Substitutions in an antibody Fv directed at acyl carrier protein

The target was acyl carrier protein: MTKEEVFNKIADMVADQFSIDRDTIKGDLNFQNDLDADSIDFVEFVLSLESTFGTDISDEDAENIKTIDEAVDYVMSNADNK

The starting Fv, numbered sequentially along each chain, was: VH: DVQLQESGPGLVKPSQSLSLTCSVTGYSITSAHAWNWIRQFPGNKLEWMGYIAASGDTDYNPSLKNRVSITRDTSKNQFFLKLNSVTAEDTARYYCTRGRHRFDYWGQGTLVTVSA VL: DIVMTQSQKFMSTSVGDRVSITCKASQNIKFLLAWYQQKPGQSPKLLIYSASRRHTGVPDRFTGSGSGTDFTLTINNMKSEDLADYFCQQYLSLPRTFGAGTKLELK

A model of the two together, with the target as the first chain:
Amino acid sequence: MTKEEVFNKIADMVADQFSIDRDTIKGDLNFQNDLDADSIDFVEFVLSLESTFGTDISDEDAENIKTIDEAVDYVMSNADNK
Amino acid sequence: DVQLQESGPGLVKPSQSLSLTCSVTGYSITSAHAWNWIRQFPGNKLEWMGYIAASGDTDYNPSLKNRVSITRDTSKNQFFLKLNSVTAEDTARYYCTRGRHRFDYWGQGTLVTVSA
Amino acid sequence: DIVMTQSQKFMSTSVGDRVSITCKASQNIKFLLAWYQQKPGQSPKLLIYSASRRHTGVPDRFTGSGSGTDFTLTINNMKSEDLADYFCQQYLSLPRTFGAGTKLELK
Repeated sequence: MTKEEVFNKIADMVADQFSIDRDTIKGDLNFQNDLDADSIDFVEFVLSLESTFGTDISDEDAENIKTIDEAVDYVMSNADNK
Repeated sequence: DVQLQESGPGLVKPSQSLSLTCSVTGYSITSAHAWNWIRQFPGNKLEWMGYIAASGDTDYNPSLKNRVSITRDTSKNQFFLKLNSVTAEDTARYYCTRGRHRFDYWGQGTLVTVSA
Repeated sequence: DIVMTQSQKFMSTSVGDRVSITCKASQNIKFLLAWYQQKPGQSPKLLIYSASRRHTGVPDRFTGSGSGTDFTLTINNMKSEDLADYFCQQYLSLPRTFGAGTKLELK
């Protein structure tokens, strides 16, 4: 998958889970600062990333994923590129 | 106030294609969420068929063996199901729904019978 | 595909009872489970998501519990309007899959 394809899929996931207008989503969107999401919502999002992209995300790596761009970068570096 | 409404023929002959429309009011199908087709067989079993996301990306149930396609007309705020090469086993009530993970809005469903 | 099993197809109950409906996943789905209620002639309605969180407008007599592979929907103080089919659904992975349903009936 290209970086753009990964971004689009992650942006769709965020738009669905948090009911955010897809057209307003930028790569710098911060999961904690720009969303009123609790820790359970973020864990659910991380589990969805793992399932969607076929990767395991350690607790340490999950703490370092704060924006959509960082989630995209993680997927590009760590997921199966099928 | 979000509402989904299925429409289409209630009777389809074997080997033909089933085509259904979901009309959505109160929410733009390009704004957020995923927009699904789910069917319920006689005996109550539910099967997720696939979705079209706000971006236009699609995902399908592999059990349908590439017989399914989901498309949309964003100017009418509608999305569509096409299921090819139907058999009597495709007789079910077909629902359109909203959500990528779990389904918070459902249409009323439309019964499609596949019979010669 | 993740198989969701609801071993009880029918359950007889009475108004005022505590009823527990079980659902078992064929593999660990963490807490990524939803429950639906379907009354006769109606479409399913979302009751519970994330295994234990109630959807908006769902009475607090409905509680969900469990994680991993074993999940329970409990109805405290059963009411006549709660007579319905109940389905579990996993959302860890695609395809999304449902249990076969449990029908609550009056004894």

All structures and binding outcomes here are predictions from modelled interfaces, not measurements.

The first trial put tyrosine in place of VH His33, arginine in place of VH Ser55 and glycine in place of VH Asp59. With these in place, predicted binding fell sharply. The original residues had hydrogen-bonded to the target's Asp16 and Asp12 and formed a salt bridge with its Lys9, respectively. The variant had no reliable pose, so the damage could not be apportioned.

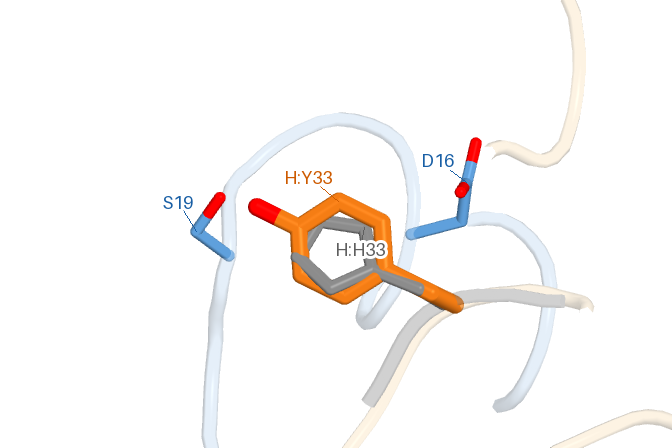
Tyrosine in place of VH His33, laid onto the earlier pose near target Asp16 and Ser19, with the old side chain gray, the new orange and the target blue. Dashes in these pictures mark polar contacts in a single prediction; a bond that most other predictions lack is treated as absent in the text.

Owing to proline in place of VL Ser50, in CDR-L2, the modelled complex weakened. A hydrogen bond to target Glu44 gave way to packing against Ile40, and several CDR-H2 contacts disappeared. Proline has no hydrogen-bond donor, which may have mattered beside a carboxylate.

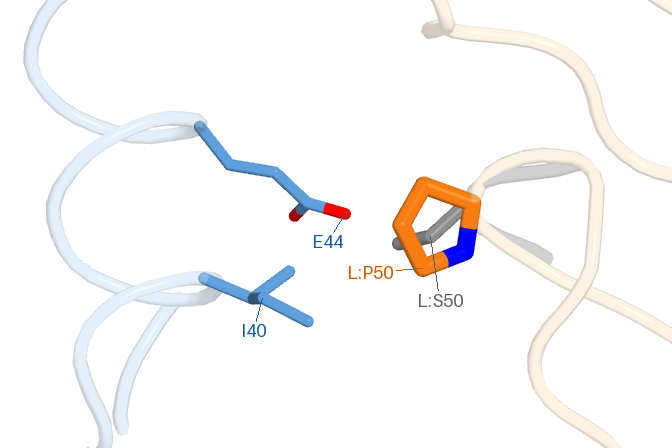
Proline in place of VL Ser50, with target Ile40 and Glu44.

Next came tyrosine in place of VL Phe31 and lysine in place of VL Leu32. The prediction was that these greatly weakened binding. Both CDR-L1 residues had rested on target Glu44 and Leu47, and Phe31 also covered Ile40 and Val43. No dependable pose emerged, but added polarity plausibly suited this largely hydrophobic patch poorly.

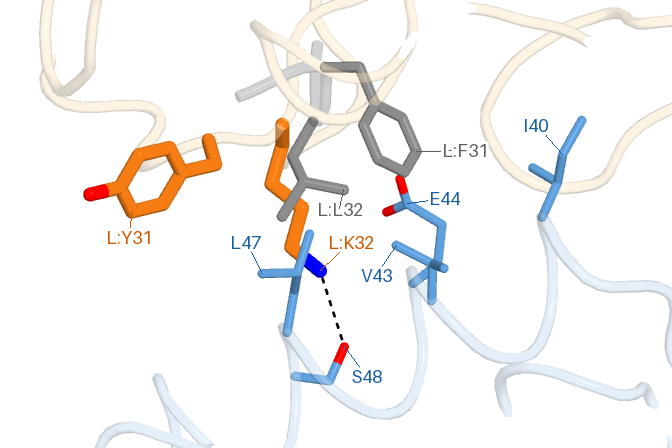
Tyrosine and lysine at VL 31 and 32, with target Ile40, Val43, Glu44 and Leu47.

With tyrosine in place of VH Arg102 and leucine in place of VL Phe31, predicted affinity came out far behind the working design, still the starting Fv. The pair removed a salt bridge to target Glu44 and the ring covering the hydrophobic patch. Either loss might explain why the variant could not be placed reliably.

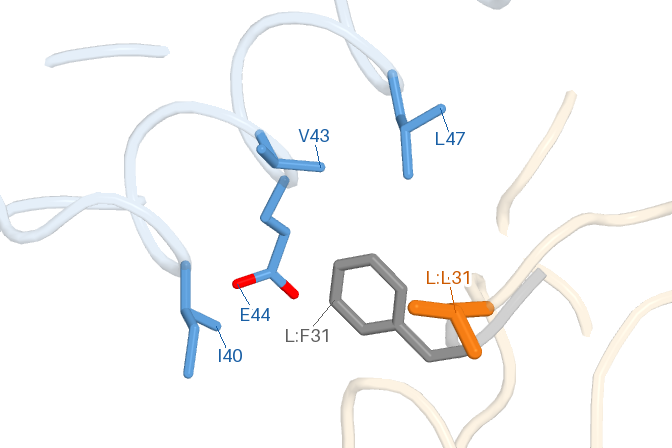
Leucine in place of VL Phe31, with target Ile40, Val43, Glu44 and Leu47.

All told, the variant with serine in place of VH Thr30 was expected to bind more strongly, and it became the working design. Both residues only grazed target Arg22 from CDR-H1, so the contacts did not explain the gain.

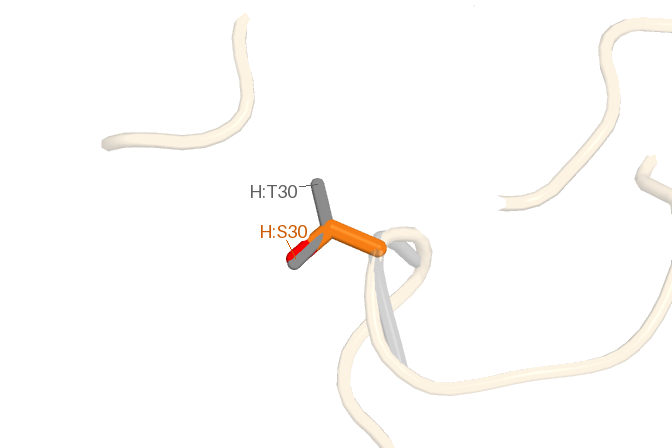
Serine in place of VH Thr30, with no target residue near enough to draw.

With serine in place of VH Ala54, glutamine in place of VH Arg100 and serine in place of VH His101, predicted binding rose, and all three were carried forward. Ser54 still lay against target Arg22. Gln100 kept the packing on target Met13 and Asp16 and the backbone hydrogen bond to Asp16, suggesting that these needed no positive charge. Ser101 gave up a hydrogen bond to target Ser48, leaving the improvement without an obvious source.

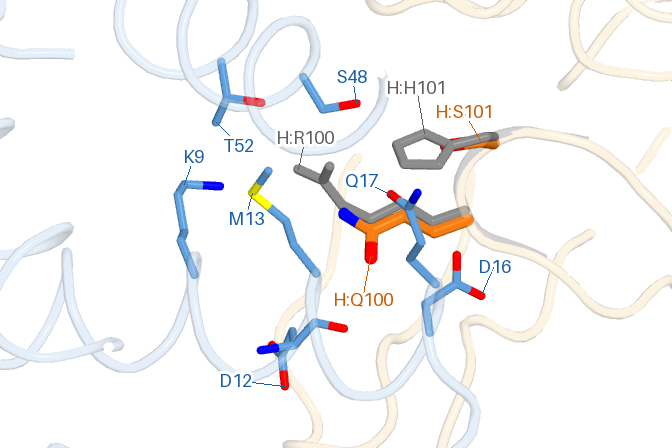
Glutamine and serine at VH 100 and 101, with target Met13, Asp16, Ser48 and Thr52.

Owing to tyrosine in place of VH Ser30 and phenylalanine in place of VL Leu32, the modelled complex weakened considerably. Tyr30 gained a hydrogen bond to target Asp23, but Phe32 kept only Leu47 of the two target residues that leucine had touched. VH also lost packing on target Asp12, Met13 and Ser19, as though the larger rings had disturbed the fit.

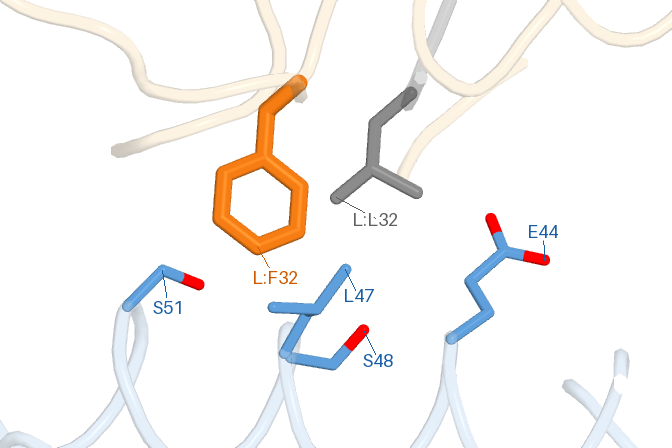
Phenylalanine in place of VL Leu32, with target Glu44 and Leu47.

Tyrosine in place of VH Asp57, with glycine in place of VL Ser50, was predicted to leave binding about unchanged. Tyr57 removed a negative charge near target Asp12 and hydrogen-bonded to Lys9. However, the salt bridge from VH Asp59 to that lysine vanished, and Gly50 lost the bond to target Glu44. Gains and losses may have cancelled, and neither substitution was kept.

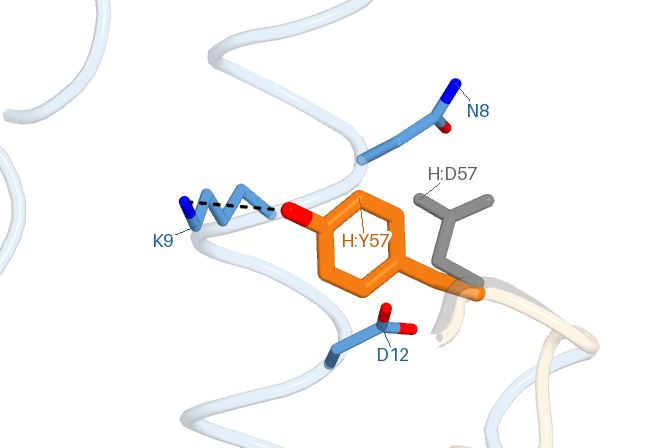
Tyrosine in place of VH Asp57, with target Asn8, Lys9 and Asp12.

With glutamate in place of VH Ala32, isoleucine in place of VL Leu32 and valine in place of VL Tyr91, computed affinity came out far behind, with no trustworthy pose. Ala32 had sat against target Ala15 and Ser19, an unpromising spot for a larger, acidic residue. Both VL residues had packed on target Glu44, and valine could not reproduce the tyrosine's hydrogen bond to it.

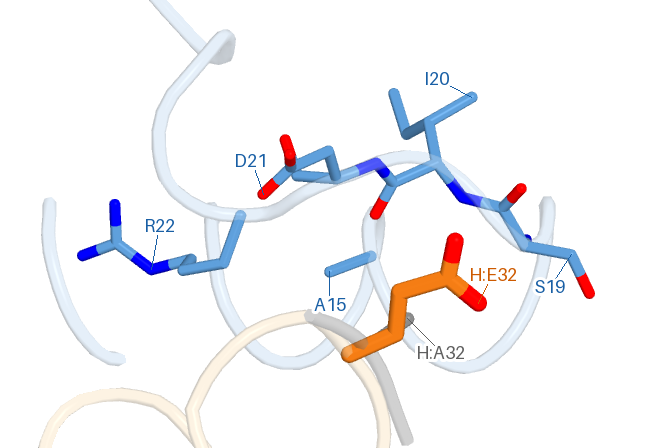
Glutamate in place of VH Ala32, with target Ala15, Ser19 and Arg22.

The variant with threonine in place of VH Ser30, arginine in place of VH Gln100 and tyrosine in place of VH Ser101 was expected to bind far more weakly. It gave no convincing pose. Since Thr30 and Arg100 had been accommodated in the starting Fv, suspicion fell on the bulky Tyr101, where serine had only brushed target Asp16.

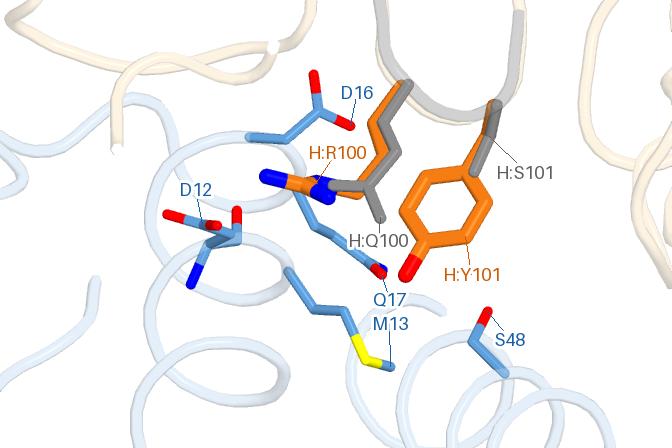
Arginine and tyrosine at VH 100 and 101, laid onto the earlier pose near target Met13, Asp16 and Ser48.

With glutamate in place of VH Tyr27 and alanine in place of VH Ser54, predicted binding rose, and this became the working design. Neither residue at 27 made steady contact, and position 54 stayed against target Arg22. The change appeared elsewhere in CDR-H1: the backbones of VH Ala32 and Ala34 gained hydrogen bonds to target Asp16, while Ala32 left Ala15. The loop had perhaps settled more favorably, though neither substitution was tested alone.

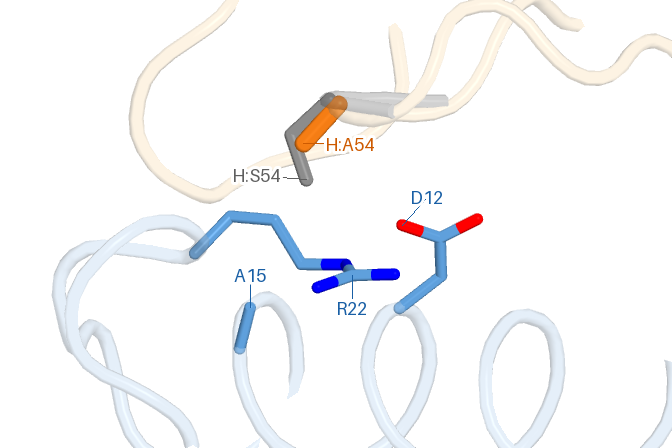
Alanine in place of VH Ser54, with target Asp12, Ala15 and Arg22.

Owing to isoleucine in place of VL Arg53, the modelled complex weakened greatly. The arginine, in CDR-L2, had formed salt bridges with target Asp38 and Asp41 while packing on Ile40. Isoleucine held none of these, and the pose shifted. This single substitution suggested that the long, positive side chain anchored VL to the acidic pair.

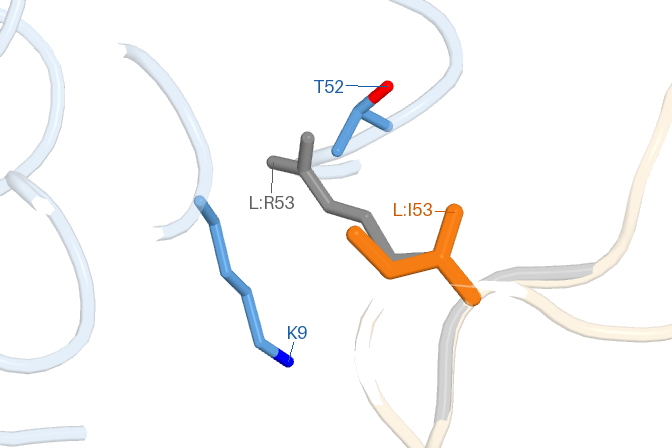
Isoleucine in place of VL Arg53, with the old binder laid onto the new pose and target Lys9 and Thr52 drawn.

The next trial put tyrosine in place of VH Glu27, arginine in place of VH Gln100 and isoleucine in place of VL Phe31. The prediction was weaker binding. Arg100 added a hydrogen bond to target Thr52, but Ile31 lost all steady contact with the hydrophobic patch. The two recently gained CDR-H1 bonds to Asp16 also disappeared, consistent with an indirect role for position 27.

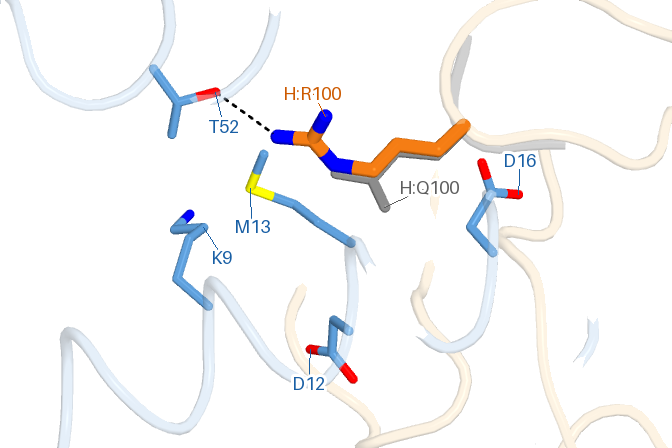
Arginine in place of VH Gln100, with target Met13, Asp16 and Thr52.

With asparagine in place of VH Ala54, tyrosine in place of VL Arg53 and asparagine in place of VL Ser93, predicted affinity came out well behind the working design. Asn54 still met target Arg22, and Asn93 gained a hydrogen bond to target Ser51. Tyr53 preserved the packing on Ile40 but neither salt bridge, again pointing to the value of charge there. CDR-H1 also lost two bonds to Asp16.

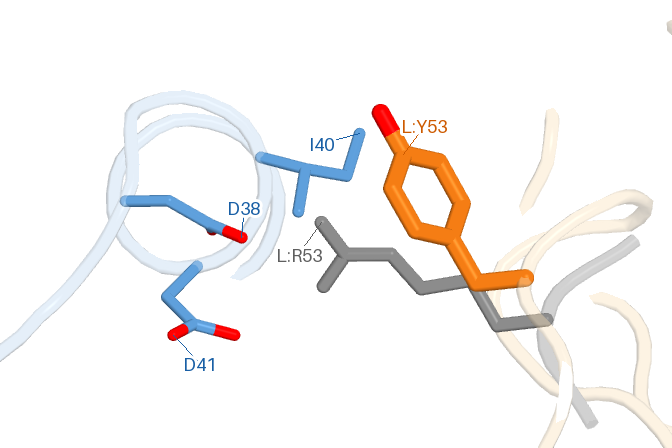
Tyrosine in place of VL Arg53, with target Asp38, Ile40 and Asp41.

All told, the variant with alanine in place of VH Ser31, proline in place of VH Ala54 and asparagine in place of VL Ser50 was expected to bind much more weakly. Each position kept its contact with target Arg22 or Glu44, and Pro54 added packing on Asp12. VL Phe31 slipped off target Ile40 and VL Tyr91 off Glu44, but these changes hardly explained so large a drop.

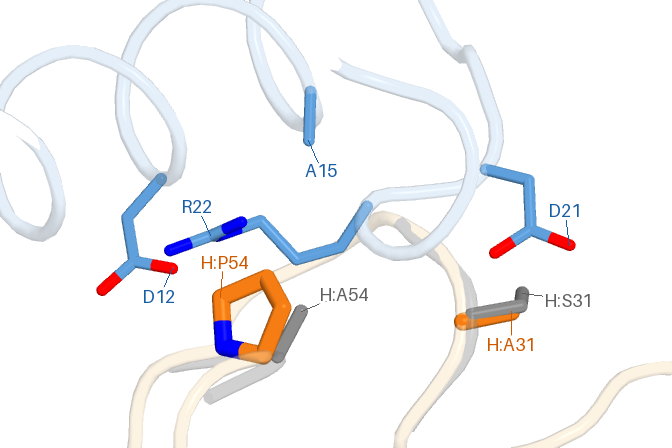
Alanine and proline at VH 31 and 54, with target Asp12, Ala15 and Arg22.

With glycine in place of VH Ser30, valine in place of VH Ala34 and arginine in place of VH Gly99, predicted binding fell. Gly30 still only grazed target Arg22. Val34 packed on target Asp16, and Arg99 hydrogen-bonded to Ser19 and the backbones of Asp16 and Gln17. Yet VH His33 lost its bonds to Asp16, so the newcomers may have displaced better interactions.

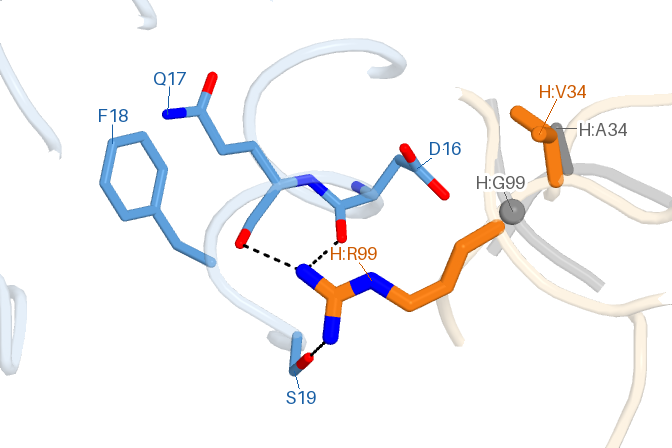
Valine and arginine at VH 34 and 99, with target Asp16, Gln17 and Ser19.

Owing to glutamine in place of VH Ala34, lysine in place of VH Gly99 and methionine in place of VH Gln100, the modelled complex weakened markedly. Gln34 pressed on target Asp16, which Lys99 and Met100 scarcely reached. The pose moved, and VH Ala32, His33 and Ser55 each lost a hydrogen bond. Crowding around Asp16 was again a plausible cause.

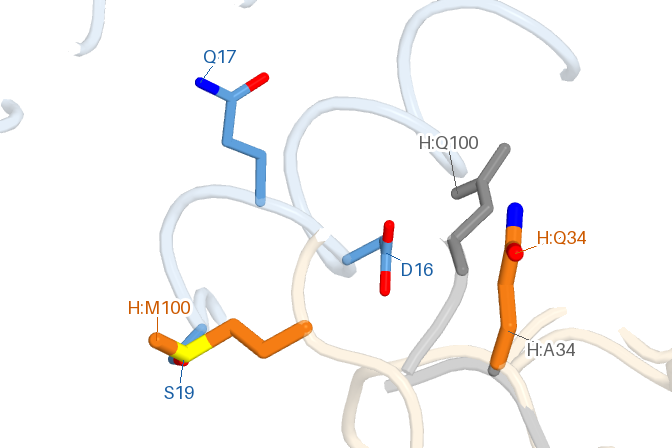
Glutamine and methionine at VH 34 and 100, with the old binder laid onto the new pose near target Asp16, Gln17 and Ser19.

Histidine in place of VH Ala34 was predicted to weaken binding. It kept the backbone bond to target Asp16 and added packing there and on Asp12, but VH Asp59 lost its salt bridge to Lys9 and VH Gln100 left Met13. As with valine and glutamine, extra bulk seemed to cost the neighbors more than it contributed.

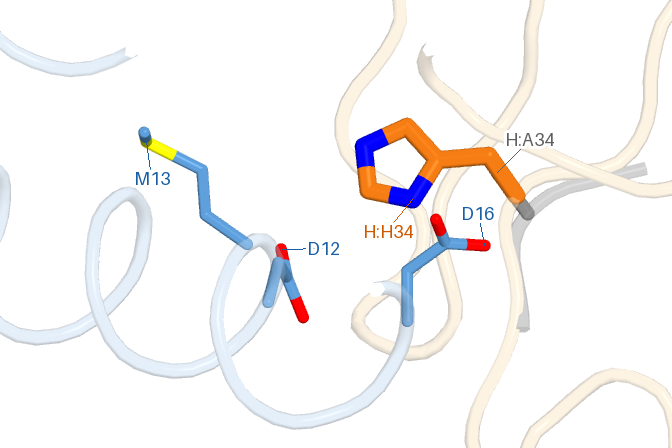
Histidine in place of VH Ala34, with target Asp12, Met13 and Asp16.

The best design overall carried Glu27, Ser30, Gln100 and Ser101 in VH, with VL unchanged. It had a confidently modelled interface and was predicted to bind far better than the starting Fv.

Its sequence was: VH: DVQLQESGPGLVKPSQSLSLTCSVTGESISSAHAWNWIRQFPGNKLEWMGYIAASGDTDYNPSLKNRVSITRDTSKNQFFLKLNSVTAEDTARYYCTRGQSRFDYWGQGTLVTVSA VL: DIVMTQSQKFMSTSVGDRVSITCKASQNIKFLLAWYQQKPGQSPKLLIYSASRRHTGVPDRFTGSGSGTDFTLTINNMKSEDLADYFCQQYLSLPRTFGAGTKLELK

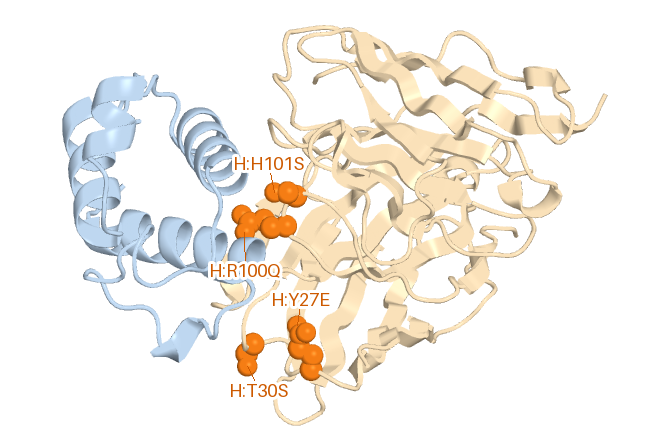
The final complex, with the target pale blue, the binder pale orange and side chains that differ from the start as orange spheres.

The predictions favored a close, uncrowded fit around target Asp16, with hydrogen bonds from VH His33 and the backbones of VH 32, 34 and 100. Small residues suited VH 30, 32, 34, 99 and 101, although only 30 and 34 were varied alone. Nearby, the favored design paired the hydroxyl of VH Ser55 with target Asp12, and the carboxylate of VH Asp59 with Lys9.

Across the interface, the predictions favored positive charge at VL Arg53, facing target Asp38 and Asp41. Target Glu44 took a salt bridge from VH Arg102 and a hydrogen bond from VL Ser50, while aromatic VL Phe31 and aliphatic VL Leu32 covered the patch around Leu47. The changes to avoid were removing the charge at VL 53, putting proline at VL 50 and enlarging VH 34, and probably also shrinking VL Phe31 or adding polarity beside it. New contacts generally failed to help when established ones were lost in exchange.